The target, a PAS domain-containing protein from Alphaproteobacteria: MPVGTGDIDVPHAKLRALHDFWRQRAGERPLPSRLDFLPEEFAPWMGHIAIADVKHPSLEMTFGLFGAAFVYVNNMDLTGRPVAELPALVSAMILADYRGCVESRQPLYTCRQSVNRDWTHIHRIVLPCSSNGEQVDKLIVGLYTEGGKSPFSG

The starting design, a 67-residue minibinder: NSFLENLERELQRIPEFSDAQLEAARVALEYFERHEYAGASPDIRRKFERLRRKYERERRRRERRRQ

Modelled complex:
Amino acid sequence: MPVGTGDIDVPHAKLRALHDFWRQRAGERPLPSRLDFLPEEFAPWMGHIAIADVKHPSLEMTFGLFGAAFVYVNNMDLTGRPVAELPALVSAMILADYRGCVESRQPLYTCRQSVNRDWTHIHRIVLPCSSNGEQVDKLIVGLYTEGGKSPFSG
Amino acid sequence: NSFLENLERELQRIPEFSDAQLEAARVALEYFERHEYAGASPDIRRKFERLRRKYERERRRRERRRQ
């Protein structure tokens, strides 16, 4: 049974499309490189993408791109800032997810109730990338909201 | 360890957590236990154990209120 080898169920349609796109760019490789993507190719998900840089061996992570949906959900813009600077309770959860993805080298999909916005569910996908085929050095993250009065539901 | 320091700061307000916030704390503690604990210094391990006990006390308090 190929459990845990990258076969994930992504029930959110936009995030499923993003997952499929990421898989297409990997081709036969286990992981794509960040360089396999041009910025304009994320147009179908405009505003809903963040990209984090991962340093090794520290696993320090810094956002290079922080889309409008992430700004809305977190009430701050962390472009160019450490992931650990997310609001403290959110950062504990997100950092655990991102580091889990880095270490497993597998995509991660979650749907969780927002810690910051009542009655809003946050759909996230975390997609690992590697420039050397071994270490995950970039994460592509997609985010869509569900419920509440969010402009980023879909 | 900035991860645990951030979590420690948040858990000071744990009686006021929403269910979503309590779940976020659980996920963070589970991640640390699974991936960080074995390589952590004794001081960091002690802080983690204290935070885990704080979380468990609150979880049990809420279970009693629901009964």

The site comprises a largely helical stretch of the target from A84 to R99, with E103 nearby, and a strand and loop from R112 to V115. Its middle is mostly nonpolar. The starting binder meets it with helices 1 and 2 and the loop between them. Below, residues numbered 84 or higher are the target's, and the rest are the binder's. All structures and outcomes here are predictions, with no affinity measurements behind them.

## Trial 1: Q21R and Y31H

In binder helix 2, Q21 rests against target L89 and V115, and Y31 against A96 and R99. What follows from Q21R with Y31H?

Predicted affinity decreases sharply, and no reliable bound arrangement emerges. Packing may suffer at either position, but the two effects cannot be separated.

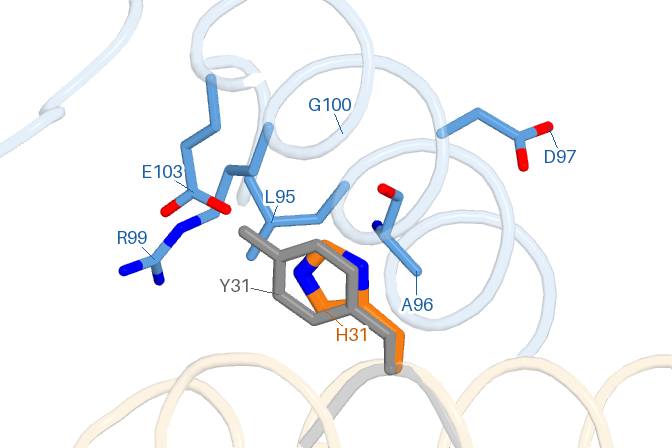
Y31H is overlaid on the earlier pose, with the old side chain gray, the new one orange, and target residues including A96 and R99 blue. Dashes in these pictures mark polar contacts in a single prediction; the text goes by what most predictions agree on, which may be fewer bonds.

## Trial 2: E10D and A28M

E10 in helix 1 touches target A88 and L89 and hydrogen-bonds to the L89 backbone, while A28 in helix 2 meets A92. How does E10D with A28M fare?

The pair is strongly disfavored by the calculation, leaving the binder's placement uncertain. Aspartate may be too short for the backbone bond, or methionine too large for the space beside A92.

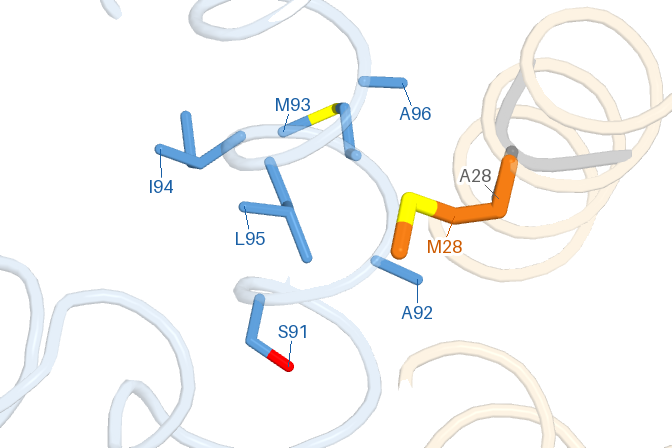
A28M is overlaid on the earlier pose near target A92, M93 and A96.

## Trial 3: A24L and Y31E

A24 in helix 2 lies against target L89 and M93, and Y31 against A96 and R99. What do A24L and Y31E do together?

They are predicted to diminish binding greatly. With no dependable complex to inspect, a poor fit of branched leucine is only a possibility.

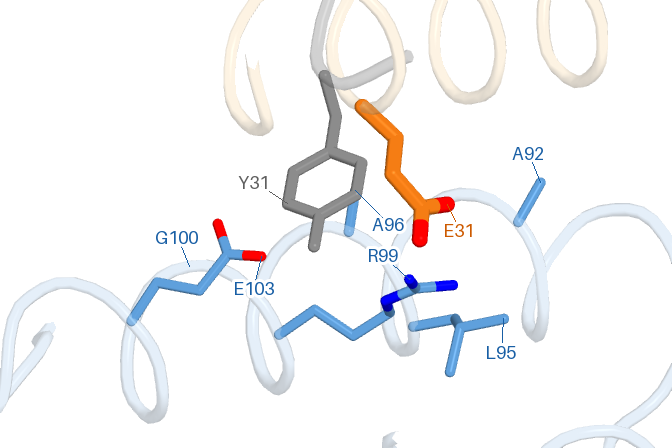
Y31E is set on the earlier pose beside target A92, A96 and R99.

## Trial 4: A25V and Y31E

A25 in helix 2 only grazes target L89. What if A25V accompanies Y31E, which replaces the ring on A96 and R99?

This variant is expected to be a weaker binder, and its pose is unresolved. Valine favors helices less than alanine does, which might unsettle helix 2.

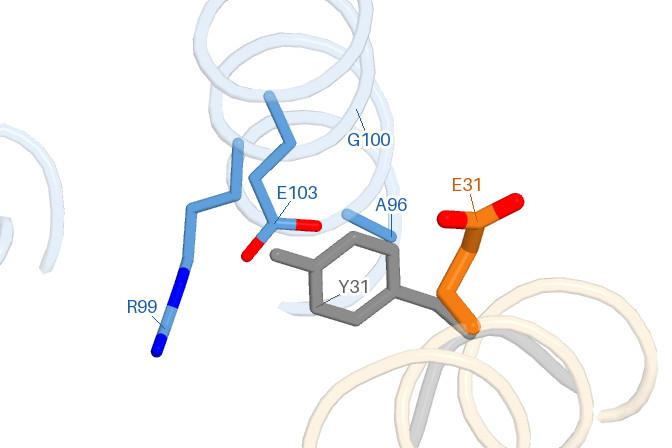
Y31E is overlaid on the earlier pose near target A96, R99 and E103.

## Trial 5: Y31D and E36D

Y31 touches target A96 and R99, while E36, further along helix 2, forms a salt bridge with R99 near the like-charged E103. What comes of Y31D with E36D?

Predicted affinity is about unchanged. Both aspartates pair with R99, D31 still touches A96, and D36 avoids the close approach to E103. Better electrostatics may offset the lost ring.

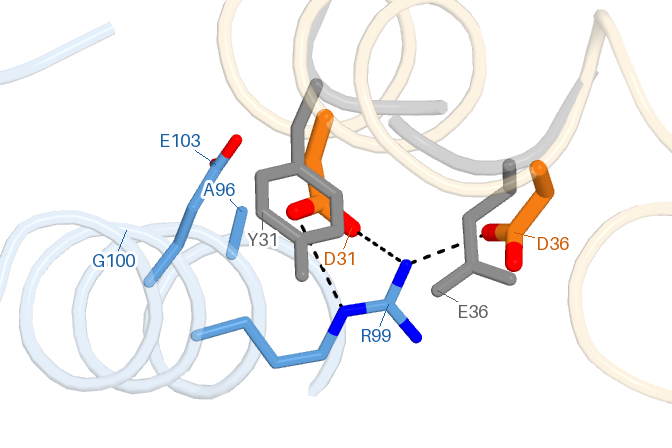
Y31D and E36D appear with target A96, R99 and E103.

## Trial 6: Y31E

What does Y31E do alone, replacing the tyrosine that lies on target A96 and R99?

The swap is computed to be roughly neutral and is not kept. E31 touches A96 and forms a salt bridge with R99, apparently an even trade. Elsewhere, binder F3 gains contact with A88 and Q21 loses L89. This implicates A24L and A25V in the earlier losses, at least alongside E31.

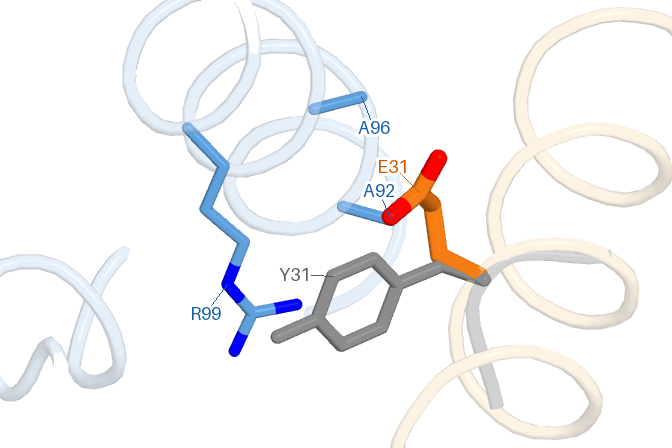
Y31E appears with target A92, A96 and R99, the old binder overlaid on the new pose.

## Trial 7: L7P and Y31E

L7 in helix 1 just brushes target A92, and Y31 meets A96 and R99. How does L7P with Y31E compare?

It is computed to be highly unfavorable, with no clear docking position. Since Y31E alone is tolerated, the likely cause is proline, which lacks the backbone NH that a helix needs.

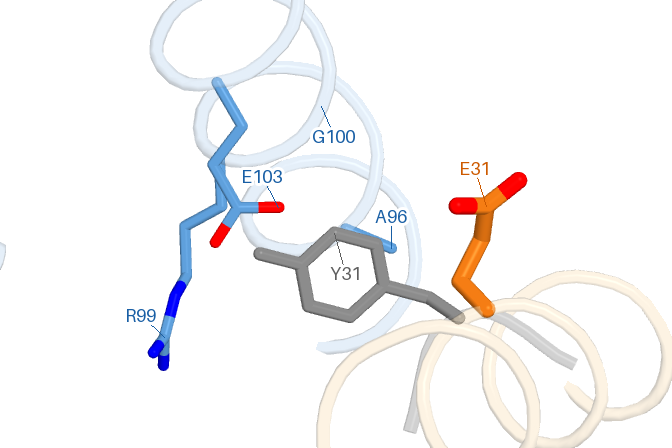
Y31E is placed on the earlier pose by target A96, R99 and G100.

## Trial 8: Y31E and H35L

H35 lightly touches target E103, one helical turn beyond Y31 on A96 and R99. What is the effect of Y31E with H35L?

Predicted affinity decreases steeply, and the complex cannot be modelled reliably. Leucine may suit this charged edge poorly, though the faint original contact hardly explains so large a loss.

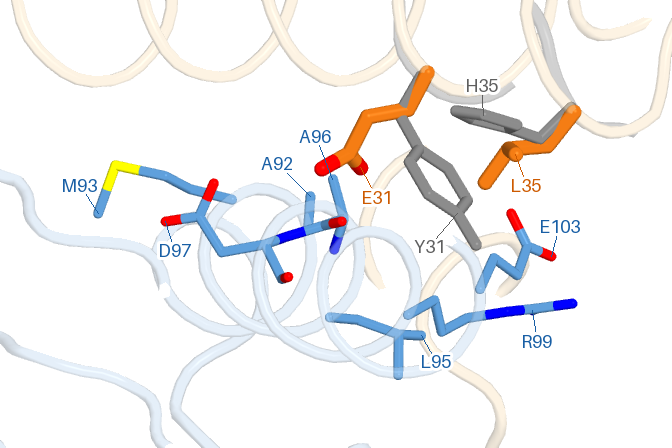
Y31E and H35L are overlaid on the earlier pose near target A96, R99 and E103.

## Trial 9: Y31R and H35K

Suppose the same residues, Y31 on target A96 and R99 and H35 near E103, receive Y31R and H35K. What then?

The result is expected to be a far weaker binder, without a trustworthy pose. Two positive side chains may be repelled by R99, although neither swap is tested alone.

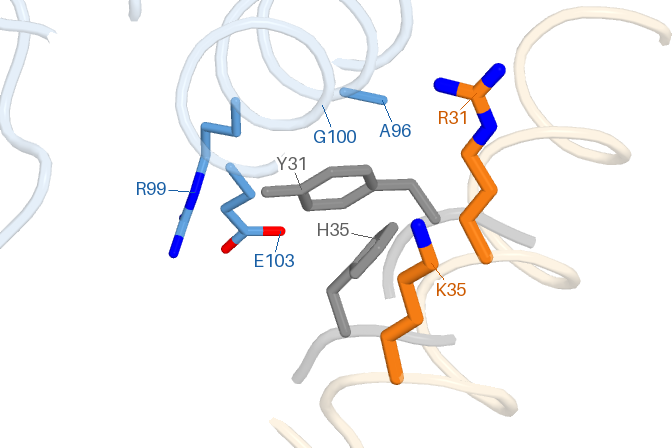
Y31R and H35K are set on the earlier pose beside target R99 and E103.

## Trial 10: F3W and Y31H

F3 in helix 1 sits on target A92 and L95, and Y31 on A96 and R99. How do F3W and Y31H affect the design?

Predicted affinity stays about level. W3 touches A88 and A92 and hydrogen-bonds to S91, H31 moves to L95, and binder Q21 loses V115. Gains and losses plausibly cancel.

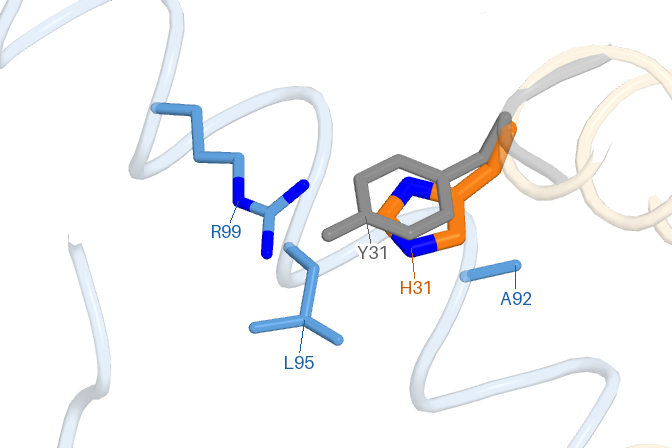
Y31H appears with target A92, L95 and R99, the old binder overlaid on the new pose.

## Trial 11: Y31E and E36G

Y31 leans on target A96 and R99, and E36 pairs with R99. Where do Y31E and E36G lead?

They are heavily disfavored by the calculation, and no convincing complex forms. Glycine removes a salt-bridging group and may loosen the helix. The tolerated D36 retains that charge.

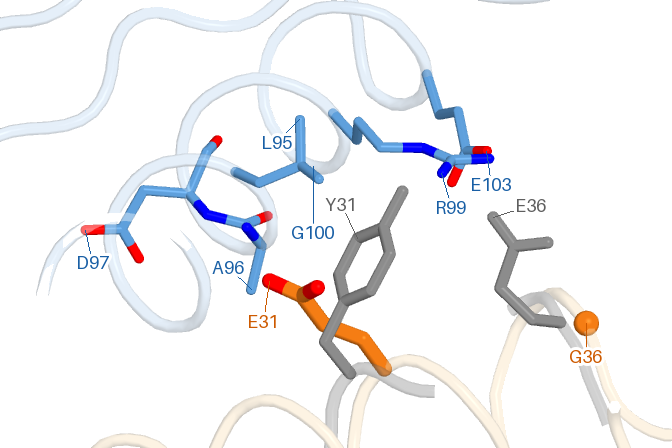
Y31E and E36G are overlaid on the earlier pose near target A96, R99 and E103.

## Trial 12: A20I

Early in helix 2, A20 contacts target Q113 and V115. What does A20I change?

The swap is predicted to boost binding, and this variant replaces the starting sequence as the best design so far. I20 touches Q113 but not V115. Binder F3 gains A88 and L7 gains A88 and L89, while F17 loses L89 and Q21 loses L89 and V115. The larger side chain may reseat the binder, bringing helix 1 closer.

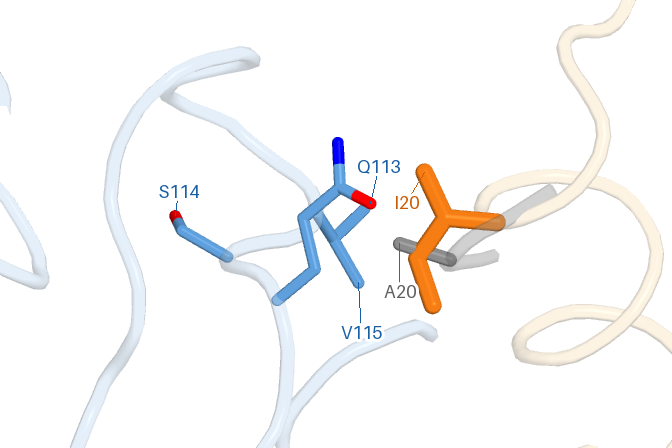
A20I appears with target Q113, S114 and V115.

## Trial 13: A24R and R59L

A24 meets target L89 and M93, whereas R59 in helix 3 has no lasting target contact. With I20 in place, what do A24R and R59L do?

Predicted affinity increases, and both swaps carry forward. R24 keeps L89 and M93, adds V115, and hydrogen-bonds to the Q113 backbone. Binder F17 and Q21 recover their lost contacts, while F3 loses A88, L7 loses L89 and E10 loses P87.

Arginine's flexible stem can cross nonpolar surface while its tip makes a bond unavailable to the leucine tried earlier. That may explain the gain, but R59L could also contribute.

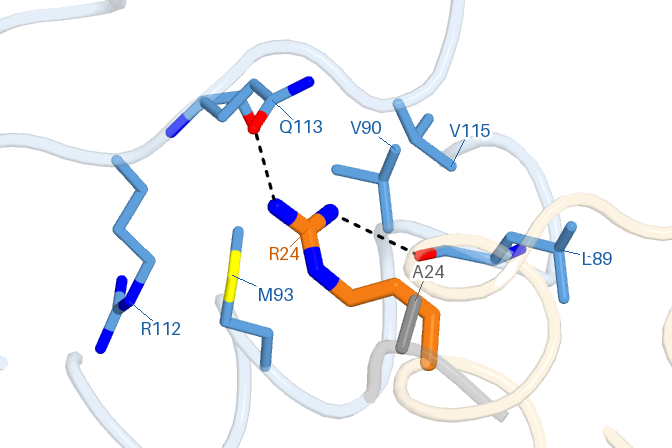
A24R appears with target L89, M93, Q113 and V115.

## Trial 14: S2L and P15A

Neither S2 nor P15, at opposite ends of helix 1, consistently touches the target. What happens with S2L and P15A?

The pair is favored by the calculation and joins the best design so far. L2 lies against target A84 and E85, and binder N6 gains hydrogen bonds to the A84 and L86 backbone. F3 regains A88, V27 loses A92 and M93, and A15 stays off the interface. Leucine may anchor the helix's start, and removing proline may steady its end, but their shares are unknown.

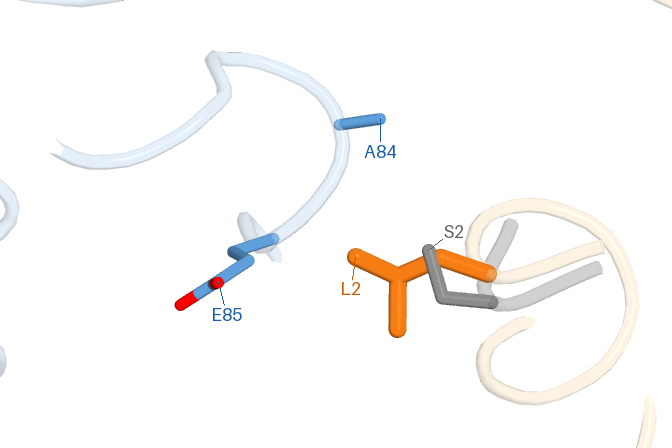
S2L appears with target A84 and E85.

## Trial 15: E33A

E33 in helix 2 has no regular partner on the target. How does E33A fare?

Predicted binding is essentially the same, and the swap is left behind. Alanine finds no partner either, suggesting little role for this position in recognition.

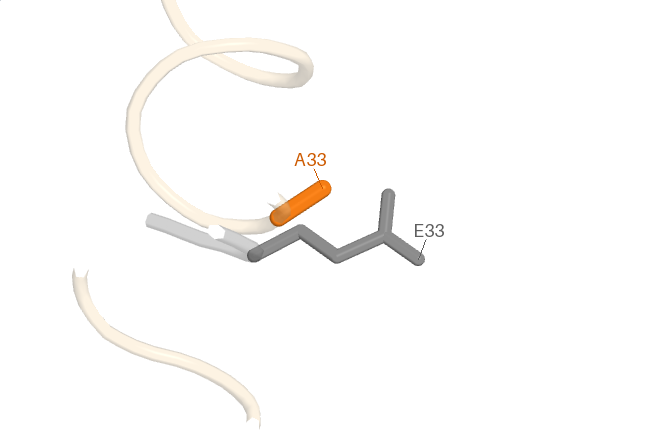
E33A is shown with no target residue near enough to draw.

## Trial 16: K47R

K47 in helix 3 makes no persistent target contact. What follows from K47R?

The calculation shows no real preference, so K47 stays. Arginine preserves the charge and remains off the interface, which probably explains the tie, although binder Q21 loses L89.

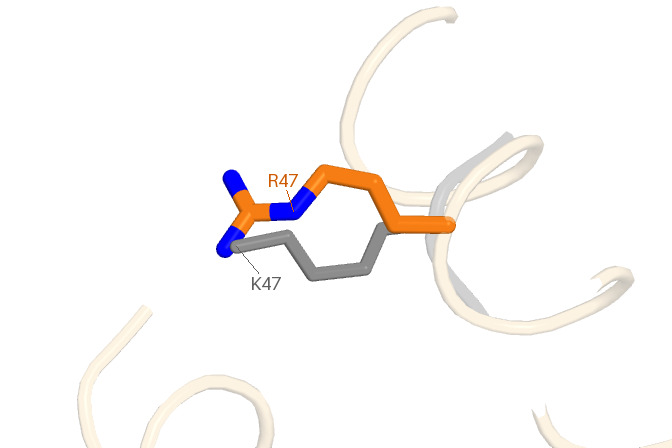
K47R is shown without target residues, as none lies close enough.

## Trial 17: Y31E and F48Y

Y31 now touches target A92, L95, A96 and R99 and hydrogen-bonds to R99, while F48 in helix 3 lies outside the interface. What do Y31E and F48Y do here?

They are predicted to diminish binding and are dropped. E31 retains A96 and forms a salt bridge with R99, but the wider packing disappears, as does binder H35's hydrogen bond to R99. Tyrosine may now be harder to replace than in trial 6. Y48 makes no stable target contact, though it could disturb the binder's fold.

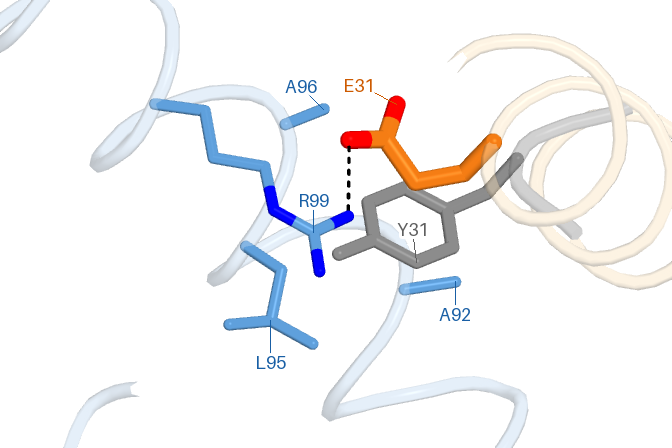
Y31E appears with target A92, L95, A96 and R99.

## What the predictions favor

The best design overall carries S2L, P15A, A20I, A24R and R59L: NLFLENLERELQRIAEFSDIQLERARVALEYFERHEYAGASPDIRRKFERLRRKYERELRRRERRRQ

It is expected to be a far stronger binder than the starting design, and its interface is modelled with confidence.

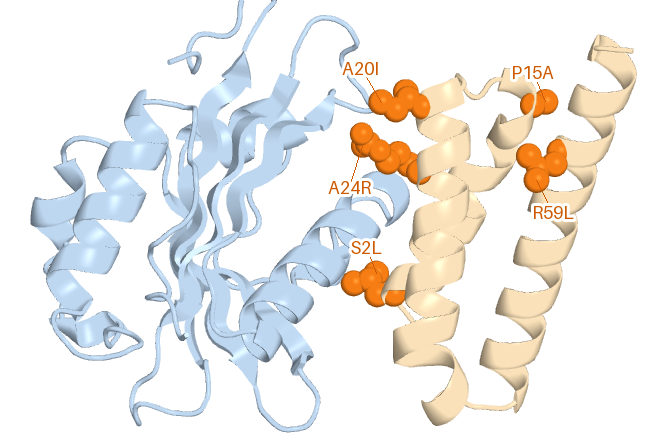
The final complex shows the target in pale blue, the binder in pale orange, and the changed side chains as orange spheres.

On binder helix 1, the predictions favor hydrophobic residues at positions 2, 3 and 7 along the target's A84 to A92 stretch, with N6 and E10 bonding to its backbone. In the middle, binder F17 and Q21 cover L89, isoleucine at 20 meets Q113, and arginine at 24 spans L89, M93 and V115 to reach the Q113 backbone. At the far edge, Y31 supplies broad aromatic packing and joins H35 in hydrogen-bonding to target R99. Of the retained swaps, only A20I is tested alone.

Judging from paired swaps, the calculations disfavor proline at 7, leucine at 24 or 35, valine at 25, glycine at 36, and positive charges at both 31 and 35. They also disfavor E10D with A28M and Q21R with Y31H. An acid at 31 pairs with R99 but never improves on tyrosine in these predictions, so a new salt bridge has to be weighed against the packing it replaces.